# Review of a helical minibinder against a DUF2249 protein

The starting design is a 76-residue minibinder that lays its first two helices against a bacterial DUF2249 domain-containing protein. All structures and effects described here are computed predictions, with no binding measurements behind them.

Target: MSQDGAKVLDVRQVPPFQRHPLIFQTFESLGAGEAMVLVNDHDPKPLYYQFAAERAGRFEWEYLEQGPEVWRVQIRRK

Starting design: SAEARRKIREAIAMIEIMAEGENPGEEKSYAADINDFVADKAHEIGESPTERRRIKRLLMRIALTLLRIYIRKKLQ

On binder helix 1, Met14, Ile17 and Met18 cover target Pro46, Tyr49, Gln50 and Ala53. Helix 2 runs from a salt bridge between binder Glu26 and target Lys45 to a patch where binder Ala39 and His43 meet target Phe17. Along the way, binder Asp33 hydrogen-bonds to target His20 and His42, and binder Asp36 pairs with target Arg19. Every mutation is in the binder and is made on the best design so far.

## Tyr30 to Ser

Changing Tyr30 to Ser is predicted to be very harmful. The tyrosine, on helix 2, only grazes target Pro46, yet with serine the binder has no reliable placement. So light a contact does not explain the loss.

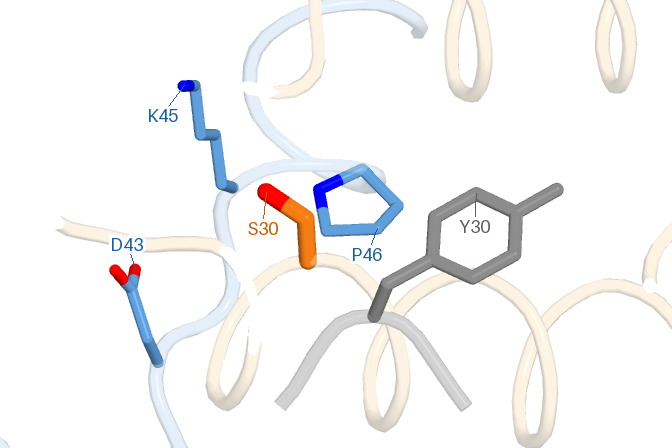
Tyr30 to Ser, overlaid on the earlier pose, with the old side chain gray, the new one orange and target Asp43, Lys45 and Pro46 blue. In every panel, a dashed line is a polar contact in that particular model; some don't hold up in repeat predictions, and the text doesn't count them.

## Asn35 to Gln

Asn35 to Gln leaves the ranking about level and is not kept. This helix 2 amide brushes target Pro16, and the longer one finds no lasting partner. Elsewhere, binder Met14 gains target Glu54 while contacts with target Arg19, Lys45 and Tyr49 drop away, with little net effect.

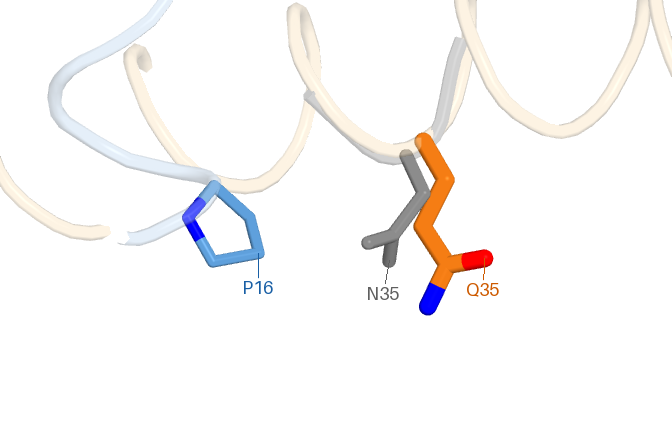
Asn35 to Gln beside target Pro16.

## Met18 to Leu, Ala32 to Asn and Phe37 to Thr

The design combining Met18 to Leu, Ala32 to Asn and Phe37 to Thr ranks far lower. The original residues rest on target Pro46, His42 and Gln50 respectively, and without them the binder cannot be placed with confidence. Packing may suffer on both helices, but no single mutation can be blamed.

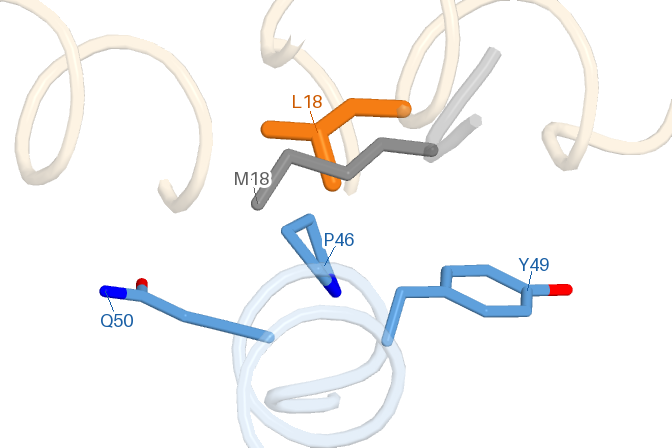
Met18 to Leu near target Pro46, Tyr49 and Gln50.

## Phe37 to Gln

With Phe37 to Gln, predicted binding is much weaker. The helix 2 ring lies against target Gln50, whereas glutamine hydrogen-bonds to target His20, and binder Ile17 loses target Tyr49. A new hydrogen bond apparently cannot replace the broad packing surface of the ring.

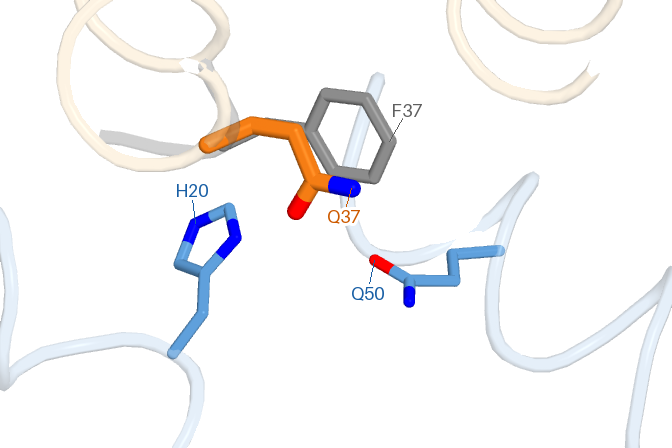
Phe37 to Gln with target His20 and Gln50.

## Asp33 to Met

Asp33 to Met comes out far behind in the prediction. The aspartate nestles against target His42, Pro44 and Pro46, with hydrogen bonds to target His20, His42 and the backbone of Leu47. Methionine gives no dependable pose, probably because it lacks the oxygens that accept these bonds.

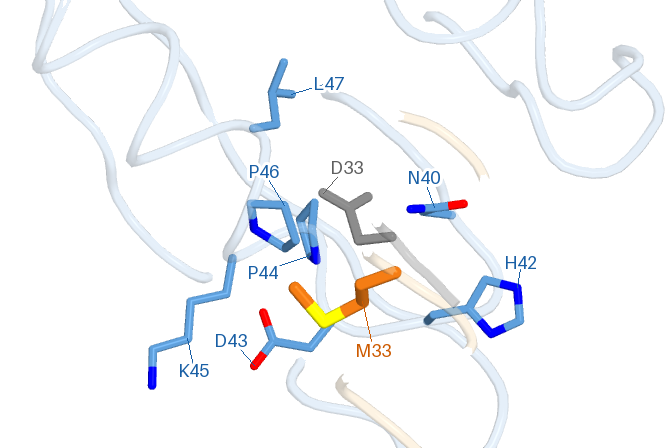
Asp33 to Met among target His42, Pro44, Pro46 and Leu47.

## Glu26 to Ile

Glu26 to Ile ranks higher and replaces the start as the best design so far. The glutamate's salt bridge to target Lys45 disappears, and isoleucine makes no consistent contact. Binder Gly21 also loses its backbone hydrogen bond to that lysine, and binder Asp36 its salt bridge to target Arg19. These losses leave the gain unexplained.

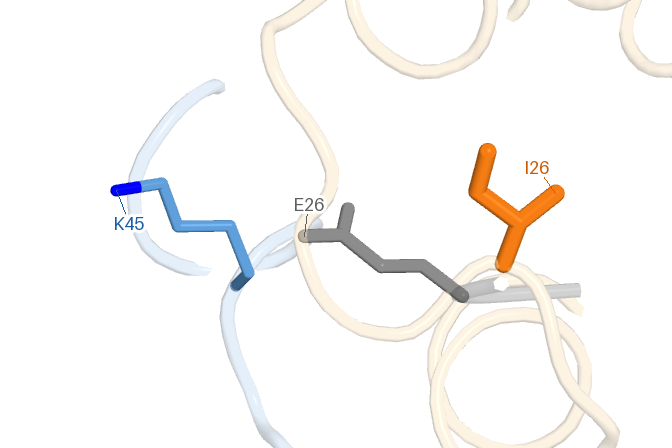
Glu26 to Ile beside target Lys45.

## Ile26 to Glu, Tyr30 to Ser and Asp40 to Gly

Together, Ile26 to Glu, Tyr30 to Ser and Asp40 to Gly come out ahead in the prediction, and all are carried forward. Both salt bridges and the binder Gly21 hydrogen bond return, though binder Asp36 leaves target His20. Serine only skims target Pro46, where tyrosine lay against both it and Lys45. Glycine gives up the aspartate's contact with target Pro21 and lightly touches target Phe17.

This design differs from the poorly ranked Tyr30 to Ser design only by Gly40, so glycine makes the difference when Ser30 is present. One plausible reason is that a carboxylate is costly to desolvate beside the target's nonpolar Pro21 and Phe17.

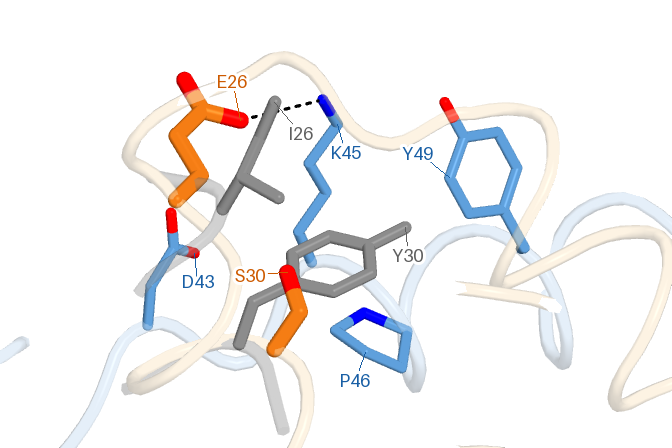
Tyr30 to Ser and Ile26 to Glu near target Asp43, Lys45, Pro46 and Tyr49.

## Thr50 to Glu

Thr50 to Glu is predicted to be harmless, but brings no gain and is not kept. Neither residue engages the target from this helix 3 position, which probably explains why the charge is tolerated. Binder Ser30 settles onto target Pro46 without evident benefit.

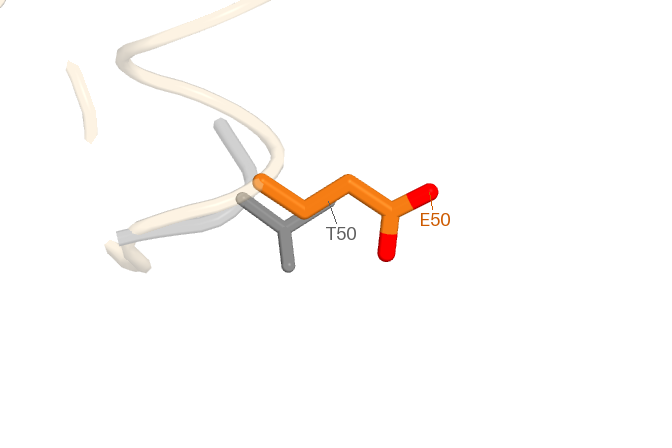
Thr50 to Glu, with no target residue near enough to draw.

## Ser30 to Val

Predicted binding is essentially unchanged by Ser30 to Val, so serine stays. Valine sits against target Pro46 more fully than serine does. A small hydrophobic group suits a proline ring, but extra packing here seems to count for little.

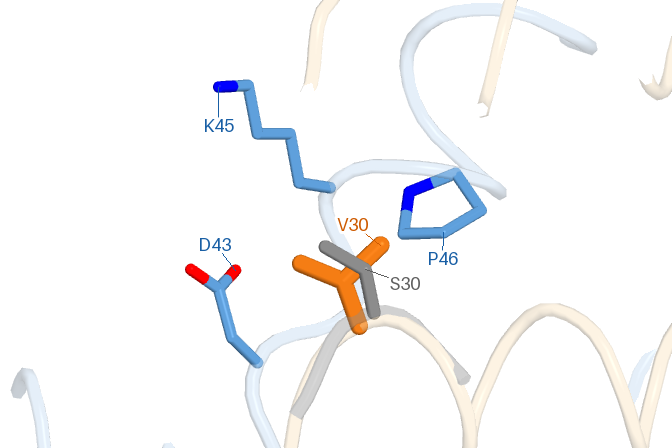
Ser30 to Val near target Asp43, Lys45 and Pro46.

## Asp33 to Leu

Asp33 to Leu ranks far lower. Leucine fits against target His42, Asp43 and Pro46 but makes none of the aspartate's hydrogen bonds. Binder Ser29 and Ala32 also lose hold of that target loop, although binder Met18 gains target Tyr49. As with methionine, filling this polar site with a hydrophobic group appears insufficient.

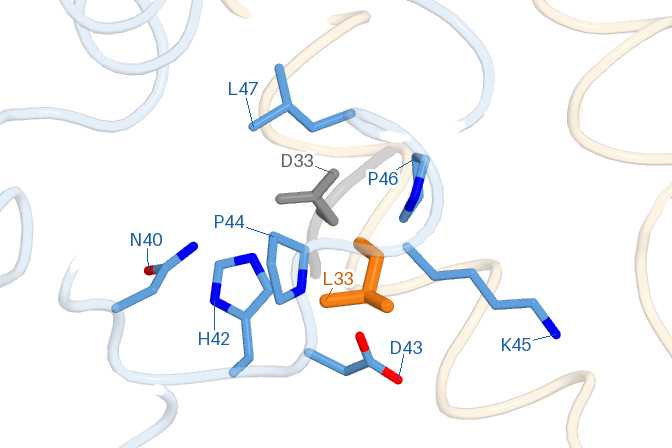
Asp33 to Leu among target His42, Asp43, Pro46 and Leu47.

## Glu22 to Ala

Glu22 to Ala is predicted to be helpful and joins the best design so far. In the loop after helix 1, glutamate makes glancing contact with target Lys45, Pro46 and Tyr49, while alanine has no regular partner. Hydrogen bonds from binder Ser29 to target Asp43 and binder Asp36 to target His42 are lost. The contacts do not account for the gain, though removing a poorly paired charge from the rim may help.

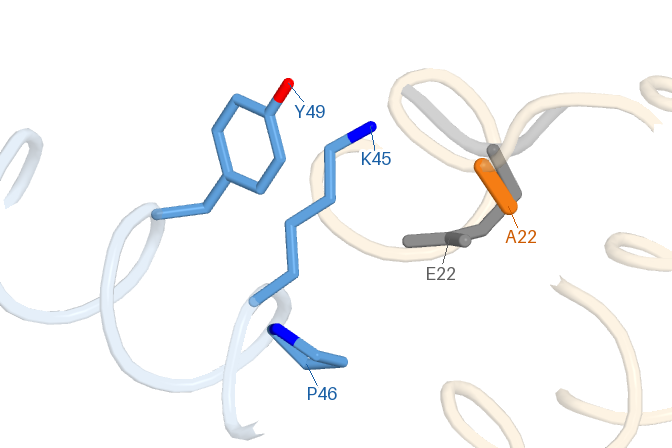
Glu22 to Ala near target Lys45, Pro46 and Tyr49.

## Met18 to Ile, Asp36 to Leu and Gly40 to Ser

Predicted binding is far weaker with Met18 to Ile, Asp36 to Leu and Gly40 to Ser. Beforehand, methionine covers target Pro46, aspartate pairs with target Arg19 and glycine lies by target Phe17. Afterwards, no trustworthy pose emerges. Leucine cannot form the salt bridge, but its effect is inseparable from the other mutations.

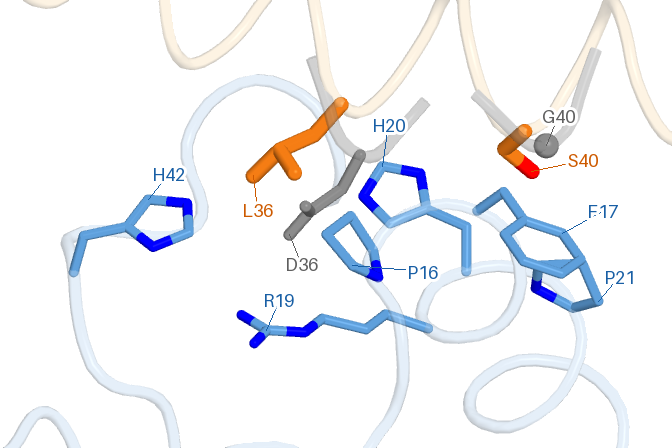
Asp36 to Leu and Gly40 to Ser near target Pro16, Phe17, Arg19 and Pro21.

## Asp36 to Asn

Asp36 to Asn comes out far behind in the prediction. Aspartate lies against target Pro16 and forms a salt bridge with target Arg19. With asparagine the binder adopts another pose, in which this residue has no stable contact. The two side chains are nearly the same size, which points to the charge as important.

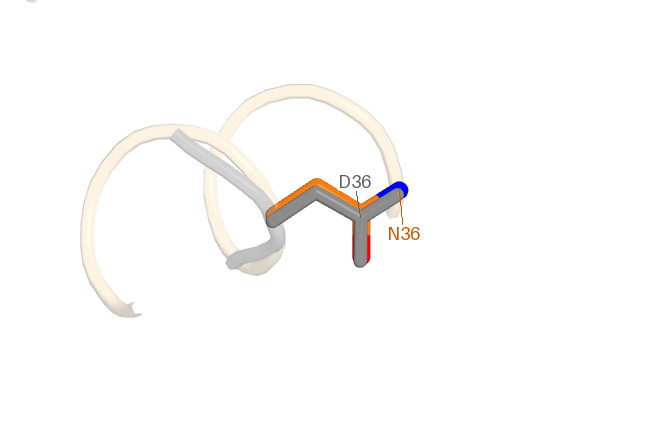
Asp36 to Asn, with the old binder overlaid on the new pose and no target residue in drawing range.

## Phe37 to Tyr

Phe37 to Tyr ranks about the same, and phenylalanine is retained. Tyrosine rests on target Gln50 just as phenylalanine does. This suggests that the six-membered ring does the work and the hydroxyl is merely tolerated.

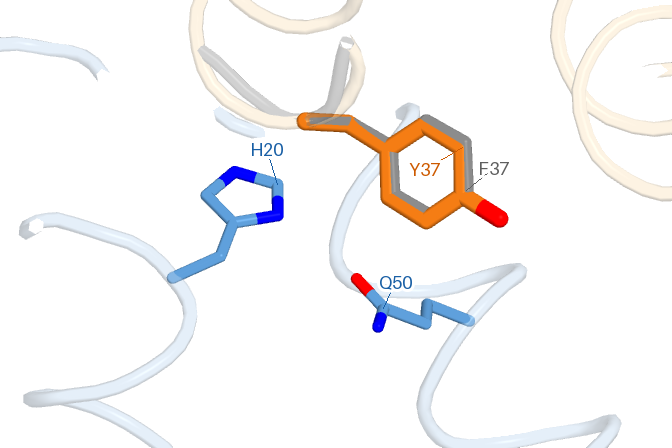
Phe37 to Tyr with target His20 and Gln50.

## Asn23 to Asp, Asp36 to His and Phe37 to His

The combination of Asn23 to Asp, Asp36 to His and Phe37 to His is predicted to be very harmful. The loop asparagine originally grazes target Lys45, while the other two meet target Arg19 and Gln50. The binder now sits differently, and none of the new residues holds the target. Both helix 2 mutations are plausible causes, but neither is isolated.

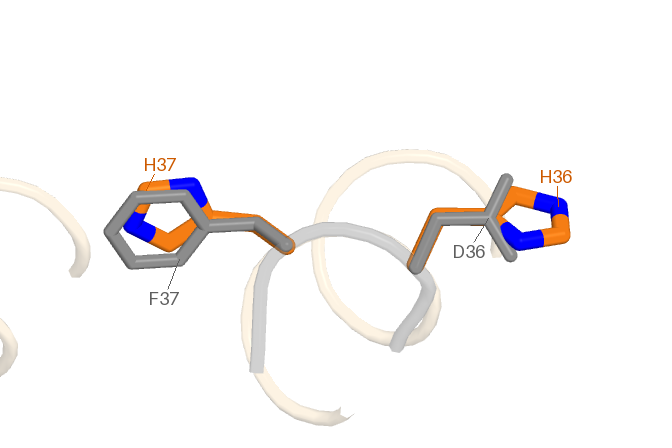
Asp36 to His and Phe37 to His, with the old binder overlaid on the new pose and no target residue close enough to show.

## Phe37 to Ser

With Phe37 to Ser, the design ranks much lower. The ring's contact with target Gln50 is gone, the pose changes, and serine finds no steady partner. Taken with glutamine and tyrosine, this suggests that a large aromatic group helps seat helix 2.

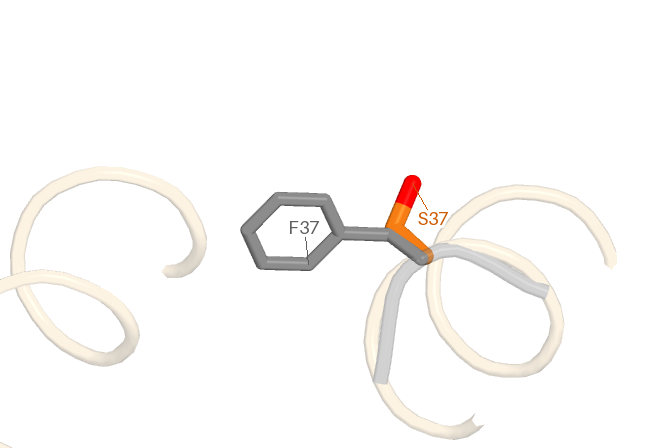
Phe37 to Ser, with the old binder overlaid on the new pose and no target residue near enough to appear.

## Ile17 to Arg, Gly21 to Tyr and Asp33 to Trp

Ile17 to Arg, Gly21 to Tyr and Asp33 to Trp together make predicted binding much weaker. Arginine trades packing on target Tyr49 for a salt bridge to target Glu54. Tyrosine lies on target Tyr49 and Ala53, without glycine's backbone bond to target Lys45. Tryptophan packs widely, reaching target Ile23, and bonds to target His20, but no longer to His42 or Leu47.

Binder Glu26 also loses target Lys45, and binder Ile34 loses target Pro46. The new contacts apparently fail to replace the old ones, though each mutation's share is unknown.

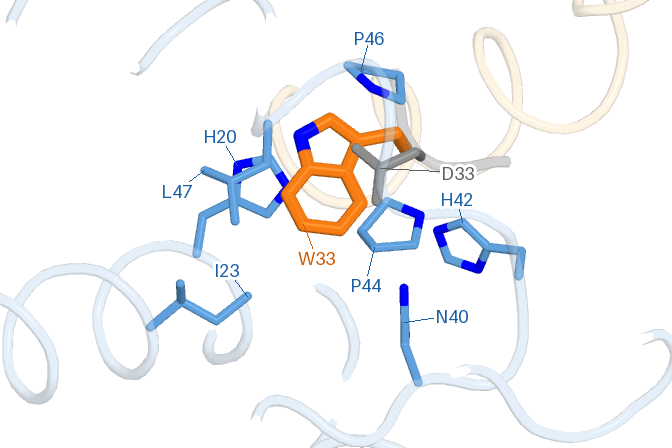
Asp33 to Trp among target His20, Ile23, His42, Pro46 and Leu47.

## The final design

The best design overall carries Glu22 to Ala, Tyr30 to Ser and Asp40 to Gly, with Glu26 as it began. It ranks far higher than the start, and its interface is predicted with confidence.

Final design: SAEARRKIREAIAMIEIMAEGANPGEEKSSAADINDFVAGKAHEIGESPTERRRIKRLLMRIALTLLRIYIRKKLQ

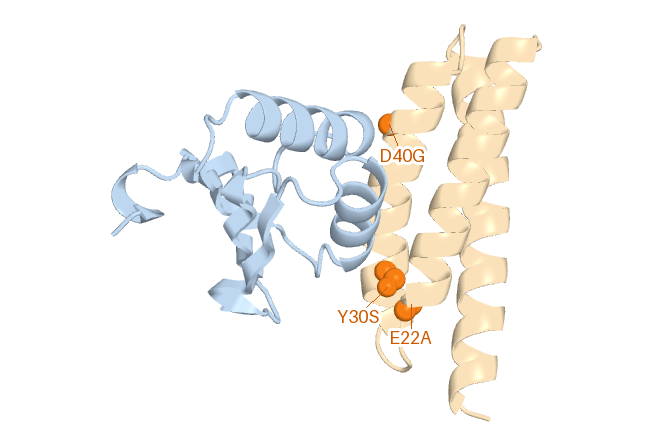
The final complex, with the target pale blue, the binder pale orange and side chains that differ from the start as orange spheres.

## What this target wants from a binder

The predictions favor three anchors on binder helix 2: Asp33 to hydrogen-bond with target His20, His42 and the Leu47 backbone, a negatively charged Asp36 beside target Arg19, and Phe or Tyr at position 37 against target Gln50. Around them, binder Met14, Ile17, Met18 and Ile34 cover the target helix from Pro46 to Ala53, and binder Ala39 and His43 meet target Phe17, though none of these is varied alone.

At the binder's rim, the predictions favor small residues: Ala22, and Gly40 alongside Ser or Val at position 30. Binder Glu26 pairs with target Lys45 but appears dispensable, and binder positions 35 and 50 tolerate the mutations tried. The predictions argue against hydrophobic replacements for Asp33, removing the charge at 36, polar nonaromatic residues at 37, and Ser30 while Asp40 remains.